# Reading a minibinder interface, swap by swap

The target is a DUF835 domain-containing protein.

Target sequence: MSSLLIITPVEKLQKKINKIVSSMQNCTGIYVSLNKTQKSIEETLKKNKIKTEKIFFIDCVTSEKQKEEVLHISPRDLEKLSYAISSFIKEIKGEKFLIIDALSTLLIYNDENKVAAFVKEIADYASENNARVIAFSPSTKGEELLNKIFNFFDKVEKEEDEIKTRKKQDLIY

Starting binder sequence: NLEELKEALKDIKEFIEGAKKEIKRLRRKGEKPETVNKVVGALEQRKYLARRVAKLIKYEEKQQ

Computed backbone of the complex, before any changes:
Amino acid sequence: MSSLLIITPVEKLQKKINKIVSSMQNCTGIYVSLNKTQKSIEETLKKNKIKTEKIFFIDCVTSEKQKEEVLHISPRDLEKLSYAISSFIKEIKGEKFLIIDALSTLLIYNDENKVAAFVKEIADYASENNARVIAFSPSTKGEELLNKIFNFFDKVEKEEDEIKTRKKQDLIY
Amino acid sequence: NLEELKEALKDIKEFIEGAKKEIKRLRRKGEKPETVNKVVGALEQRKYLARRVAKLIKYEEKQQ
């Protein structure tokens, strides 16, 4: 299975996620949400006509309150997060996908070397176990991390910051 | 597919029962809380996964 790192402006991030998830609705998915709650992501996907019944969420945002409908894992606990991702990949047979939304958020809670090791571990495990990894990062954050993890992915997709381009055009008129 | 999901659920339930027994064993031995807590965490994650897989099985059966 191929692995993909998508580096895109913040304002385009959710649209890219929605497009990829929509194209993979026939597969079981794992969605690691680092910036938004599971509820917020489910509402966004539903608004865009994307079914979530085959998506297993790991919510790294919702506070420590215990909810049976939500699997919460602290973004500080990369060992626990890696174990949960690997367990889902191991137990769910067939082709599956893993969304990481977004890598830069892990840097708030962890040093770069720990995050890079986490990414390598997940990418290697997914490659061995019929899982496609799609990791997202905003274009303006985490450049040093991105340089360390670039080679862990089969493909890297970069987009220019269209906000900066539009502002220059607006000024010239 | 549905057959793969049903087999996955069986495997997950077996893990859950094994983890419960392992937690009891570790507590009887007086193992460090951090060691016990790792197995407790694994148990909770697999309980969540079992619930989600069971719901997905029901969803798929209704689509047939």

Every structure and every effect on binding described here is a computed prediction, not a measurement.

## Helix 2 and the target's strands and loops

Binder R52, in helix 2, hydrogen-bonds to the backbone of target I55 and rests against target F56. What does swapping R to E at position 52 do to recognition of the target?

Predicted recognition suffers, so the starting design remains the reference, the best design so far, on which each trial builds. Glutamate still meets F56 but loses the I55 bond, and a new bond from binder Q45 to the backbone of target A84 does not compensate. The likely reason is that arginine can donate a hydrogen bond to a backbone carbonyl and glutamate cannot.

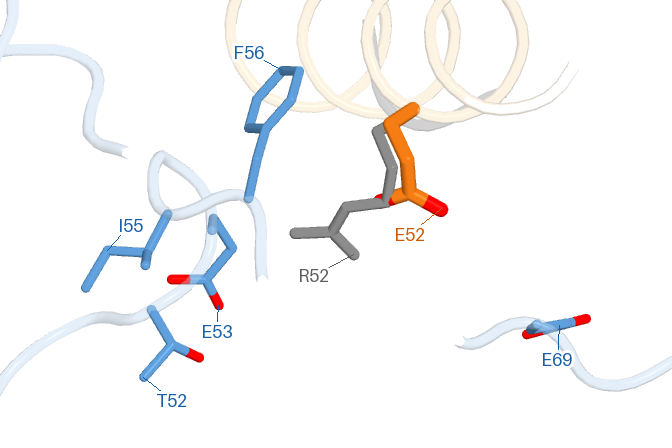
R to E at position 52 beside target T52, E53, I55, F56 and E69, with the old side chain gray, the new one orange and target residues blue. In every panel, a dashed line is a polar contact in that particular model; a bond that most other predictions lack is treated as absent in the text.

Binder K62, late in helix 2, has no lasting contact with the target. Is there any binding penalty for K to A at position 62?

None is predicted, and no bonus either. Alanine finds no partner, which probably explains the indifference. Swaps that only tie are not carried forward.

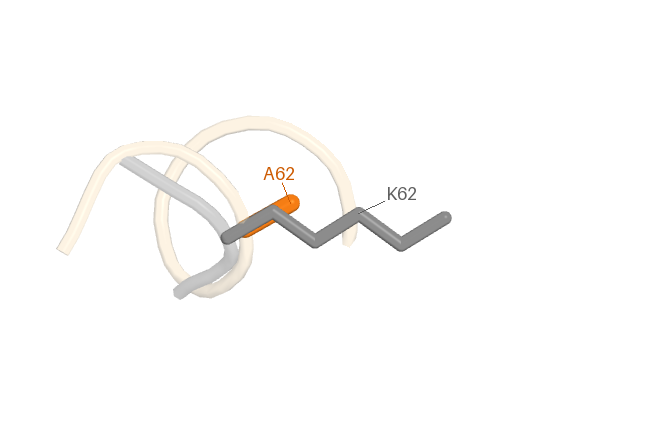
K to A at position 62, with no target residue near enough to draw.

Binder R51 lies against E68 in a target loop and hydrogen-bonds to its backbone. Where does R to K at position 51 land relative to the reference?

On par, by prediction. Lysine keeps the charge but lets go of E68, while binder Q45 picks up contact with target Y83. This hold on the loop appears dispensable.

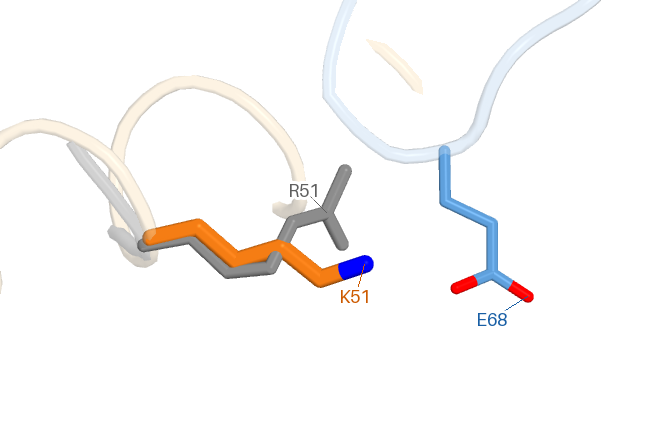
R to K at position 51 beside target E68.

Return to binder R52, with its bond to target I55 and its contact with F56. Is the effect of R to V at position 52 on affinity positive, negative or null?

The computed effect is strongly negative. The binder can no longer be placed reliably on the target, so there are no new contacts to read. Plausibly, valine lacks both the reach and the hydrogen-bond donor, and its branched shape also suits a helix poorly.

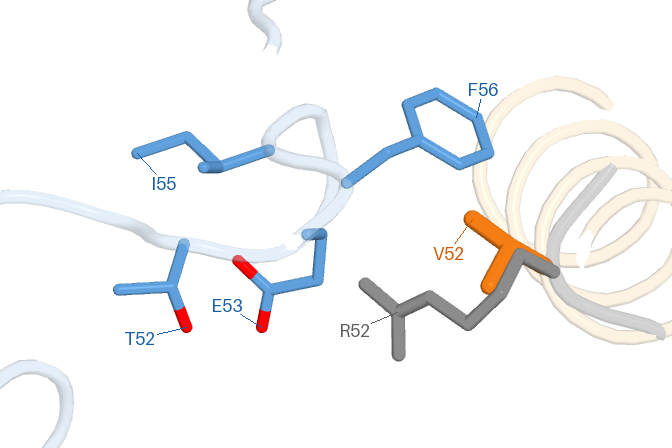
R to V at position 52, laid onto the reference pose beside target T52, E53, I55 and F56.

## Around target E91 and K93

Binder A8, in helix 1, only grazes E91 on the target's helix. Suppose someone claims that A to K at position 8 would impair recognition. Is that true?

True, as modelled. Lysine forms a salt bridge with E91, and helix 2 gains contacts too, including a bridge from binder E44 to target K80. But binder E4 leaves target K93, and binder D11 and I12 part from E91. Making room for lysine may cost helix 1 more than the bridges return.

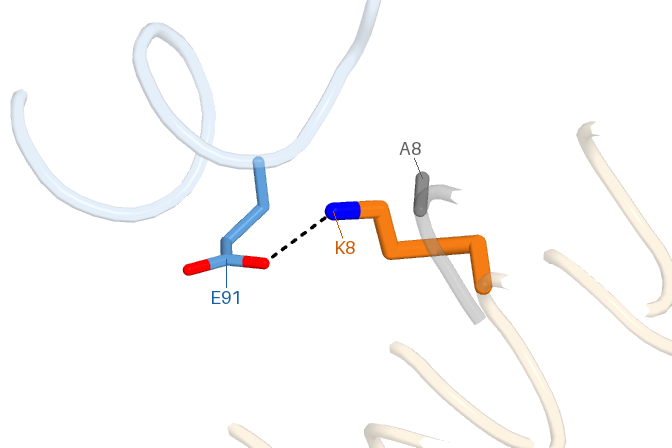
A to K at position 8 beside target E91.

From helix 2, binder R46 leans on that same E91, forms a salt bridge with it and hydrogen-bonds to target S87. How does R to M at position 46 affect recognition?

Predicted recognition looks essentially the same. Methionine gives up both polar interactions but still lies against E91, suggesting that reach and packing matter more here than charge.

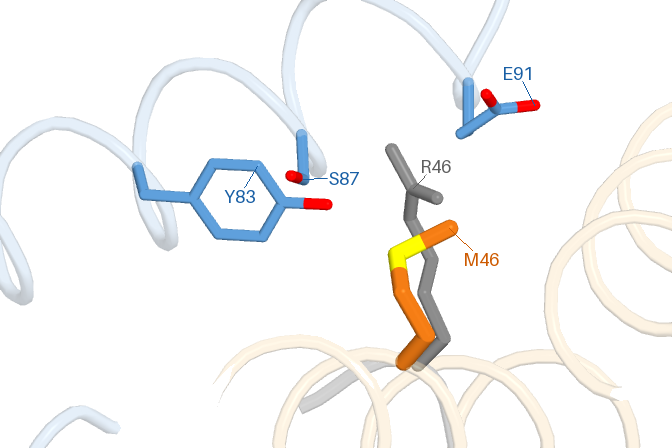
R to M at position 46 beside target Y83, S87 and E91.

Now change binder R46, partner to target S87 and E91, together with binder Y59, which hydrogen-bonds to target K51 and touches E53. Is there a penalty for R to G at position 46 with Y to N at position 59?

Yes, a large predicted penalty, and no dependable binding arrangement emerges. Glycine removes the side chain and may loosen the helix, while asparagine removes a ring. This trial cannot divide the blame.

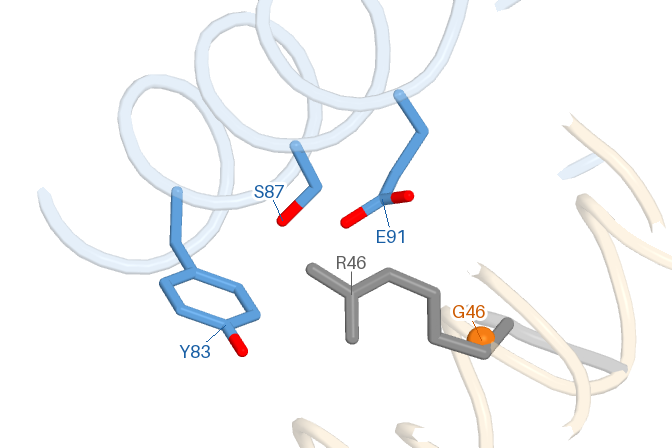
R to G at position 46 beside target Y83, S87 and E91.

Binder E4, early in helix 1, rests on K93 in a target loop. Where does E to Q at position 4 land?

Level with the reference in predicted binding. Glutamine just brushes target K93 and G94, so neither the charge nor the closer contact seems to contribute much.

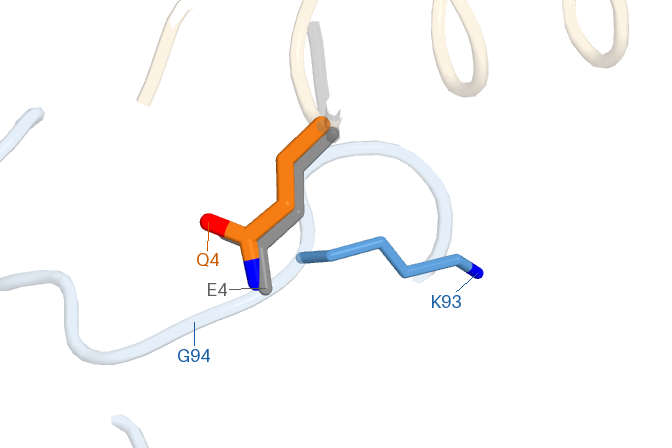
E to Q at position 4 beside target K93 and G94.

Consider binder R46 again, reaching to target S87 and E91. Is R to T at position 46 positive, negative or null for affinity?

Negative, by prediction. Threonine only skims target Y83. Binder Y48 also loses target F88, although binder Q45 gains a bond to the backbone of target K80 and binder Y59 meets target K54. Since uncharged methionine is tolerated, threonine's likely shortcoming is its length.

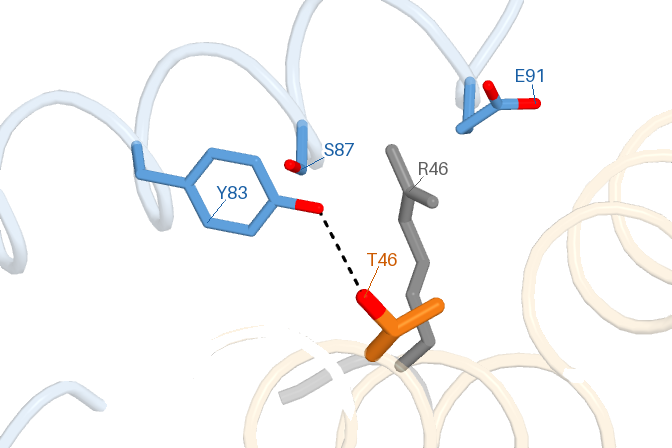
R to T at position 46 beside target Y83, S87 and E91.

## Along the face of helix 2

Binder Q45 sits against target L71 and A84, while binder Y59 bonds to target K51 and touches E53. Would Q to E at position 45 with Y to W at position 59 impair recognition?

No, modelled recognition holds steady. Glutamate keeps both neighbours and adds target Y83. Tryptophan lies against target K51 and E53 without the hydrogen bond, and binder L56 also reaches E53. Preserved packing may be enough at both sites, though opposing effects could be cancelling.

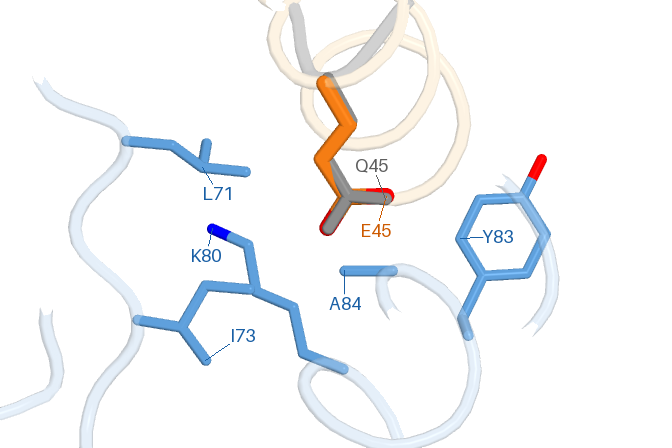
Q to E at position 45 beside target L71, I73, K80, Y83 and A84.

Binder E4 touches target K93, and binder R52 engages target I55 and F56. What happens to recognition with E to D at position 4 and R to D at position 52?

It is predicted to suffer badly, leaving the binder's placement uncertain. The earlier trials make position 52 the stronger suspect, since aspartate is short and cannot donate the backbone bond, but neither swap is tested alone.

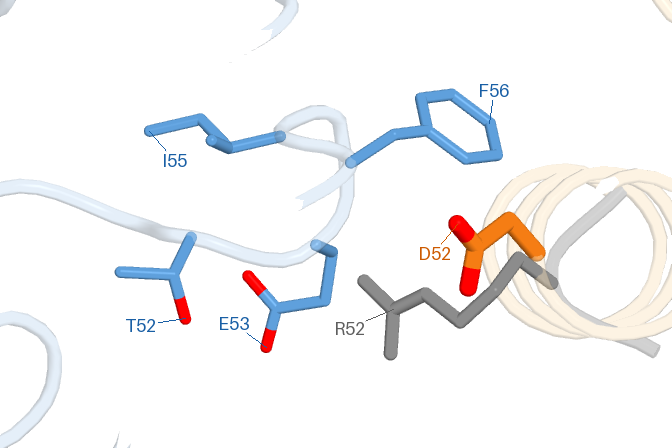
R to D at position 52, laid onto the reference pose beside target T52, E53, I55 and F56.

Binder L49 nestles against target F56, F88 and E91. Does L to F at position 49 carry a binding penalty?

Neither a penalty nor a bonus is computed. Phenylalanine meets target F56, S87 and F88, and binder Q45 gains target Y83. However, binder Y48 loses F88 and binder L56 loses F56. The ring seems to take over surface its neighbours already cover.

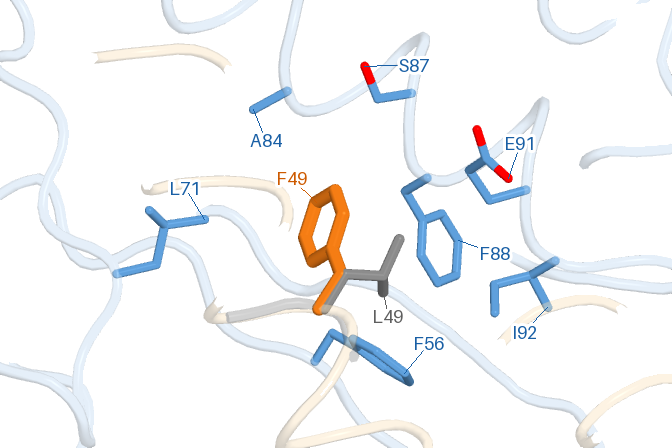
L to F at position 49 among target residues including F56, S87, F88 and E91.

Binder L56 lies across target K54 and F56. Where does L to R at position 56 fall relative to the reference?

Below it in predicted binding. Arginine hydrogen-bonds to target T28 but puts a positive charge beside K54, which loses its salt bridge with binder E60. Binder R52 also trades its bond to target I55 for a bridge to target E69. Repulsion and the disturbed R52 probably outweigh the gains.

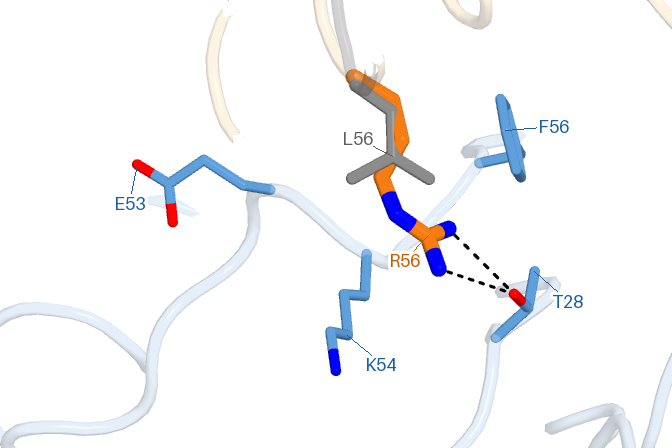
L to R at position 56 beside target T28, E53, K54 and F56.

What about that salt bridge between binder E60 and target K54? Is the effect of E to L at position 60 positive, negative or null?

Null, for predicted affinity. Leucine makes only glancing contact with K54. The bridge appears expendable, so its loss alone is unlikely to explain the previous trial.

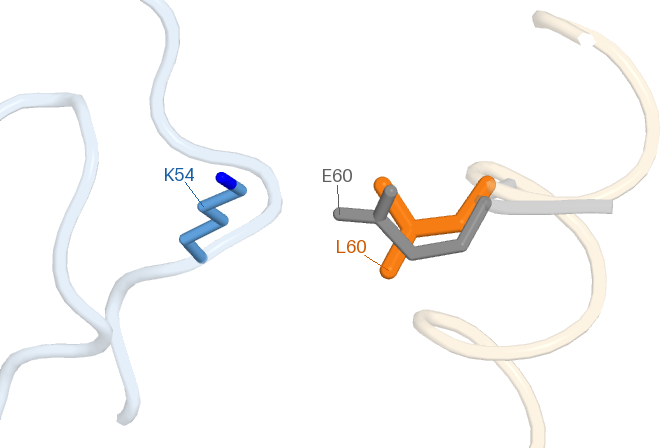
E to L at position 60 beside target K54.

## The target's helix and the binder's ends

Binder R46 still holds its hydrogen bond to target S87 and its salt bridge with E91. Is it true that R to Y at position 46 would impair recognition?

No, recognition is predicted to improve, and this variant becomes the reference. Tyrosine spreads across target Y83, S87 and E91 and hydrogen-bonds to E91. Its broad ring and polar tip probably suit this helix surface, which fits with long methionine being tolerated and short threonine faring worse.

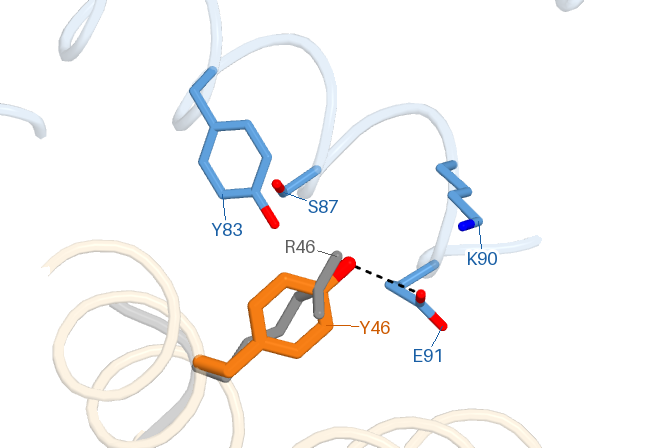
R to Y at position 46 beside target Y83, S87, K90 and E91.

With Y46 in place, binder K62 still has no regular partner on the target. How does K to A at position 62 affect recognition now?

Again it looks essentially unchanged in the prediction. Alanine makes no lasting contact either, as expected of a position outside the interface.

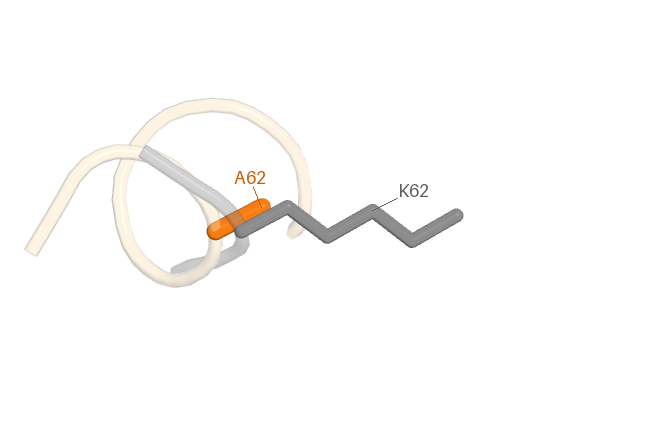
K to A at position 62, with no target residue within drawing range.

Binder A8 remains at the very edge of contact with target E91. Is there a penalty for A to R at position 8?

None is predicted, but no bonus either, so alanine stays. Arginine forms a salt bridge with E91 and touches target K93, while binder D11 no longer sits near E91's like charge. Unlike lysine, it leaves the packing of helix 1 intact, which may explain the milder result, though the two trials use different references.

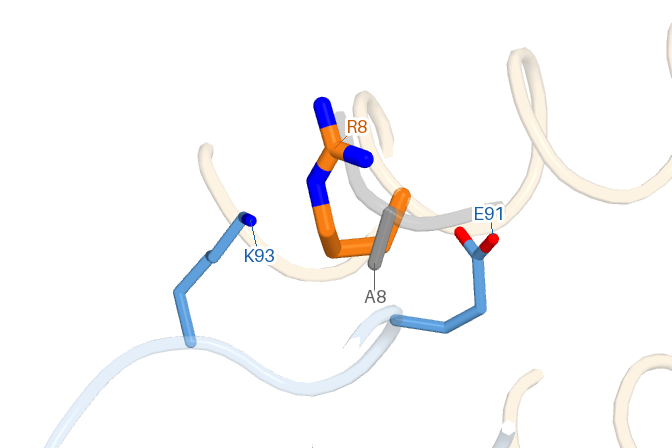
A to R at position 8 beside target E91 and K93.

## Around target F56

In this reference, binder L49 touches target F56 and E91, and binder R52 rests on F56 while bonding to target I55. Where does L to Y at position 49 with R to L at position 52 land?

Far below the reference in predicted binding, with no trustworthy placement on the target. Leucine cannot supply the backbone bond, and tyrosine may push a hydroxyl into a greasy patch. Either or both could be responsible.

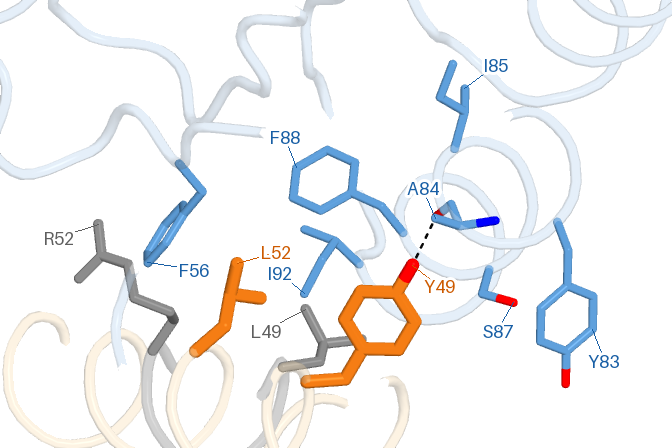
L to Y at position 49 and R to L at position 52, with target residues including F56, Y83, S87 and F88.

Binder I16, in helix 1, has no persistent target contact, while binder Y48 lies on target V70 and L71. Is the effect of I to V at position 16 with Y to W at position 48 positive, negative or null?

Positive for predicted affinity, and both swaps are kept. Tryptophan meets target F56, E69 and L71 and hydrogen-bonds to the E69 backbone. Binder R52 adds a bond to the backbone of target E53 and contact with E69, while binder L49 shifts from target E91 to S87. V16 makes no lasting target contact, so the larger ring is the likelier cause, but no trial separates the two.

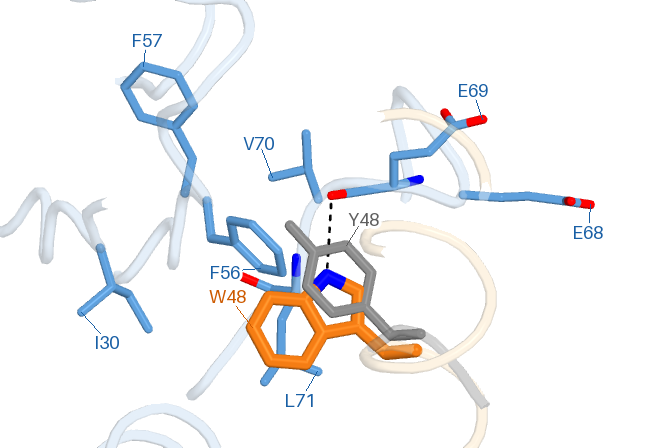
Y to W at position 48 among target residues including F56, E69, V70 and L71.

## The whole interface

The best design carries I to V at position 16, R to Y at position 46 and Y to W at position 48. Its predicted binding is far better than the starting design's, and its interface is modelled with confidence.

Final binder sequence: NLEELKEALKDIKEFVEGAKKEIKRLRRKGEKPETVNKVVGALEQYKWLARRVAKLIKYEEKQQ

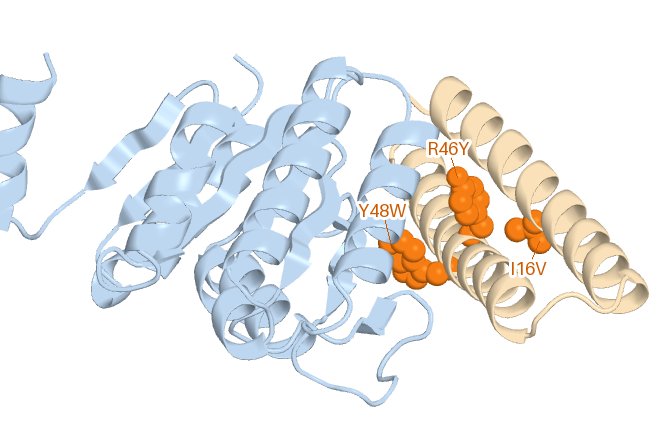
The final complex, with the target pale blue, the binder pale orange and the side chains that differ from the start as orange spheres.

What, then, does this target want? The predictions favor an interface carried by binder helix 2. They favor arginine at position 52, reaching over target F56 to the backbone of I55, and every variant that replaces it fares worse. They favor tyrosine at position 46 against the target's helix, and tryptophan at position 48, tested only alongside V16, against target F56, E69 and L71. Position 49 accepts hydrophobic leucine or phenylalanine, and leucine suits position 56.

Binder positions 4, 51, 60 and 62 tolerate the single swaps tried, and an extra salt bridge from position 8 brings no predicted gain. The predictions argue against losing binder R52, a short side chain at position 46, lysine at position 8, and a positive charge at position 56 beside target K54.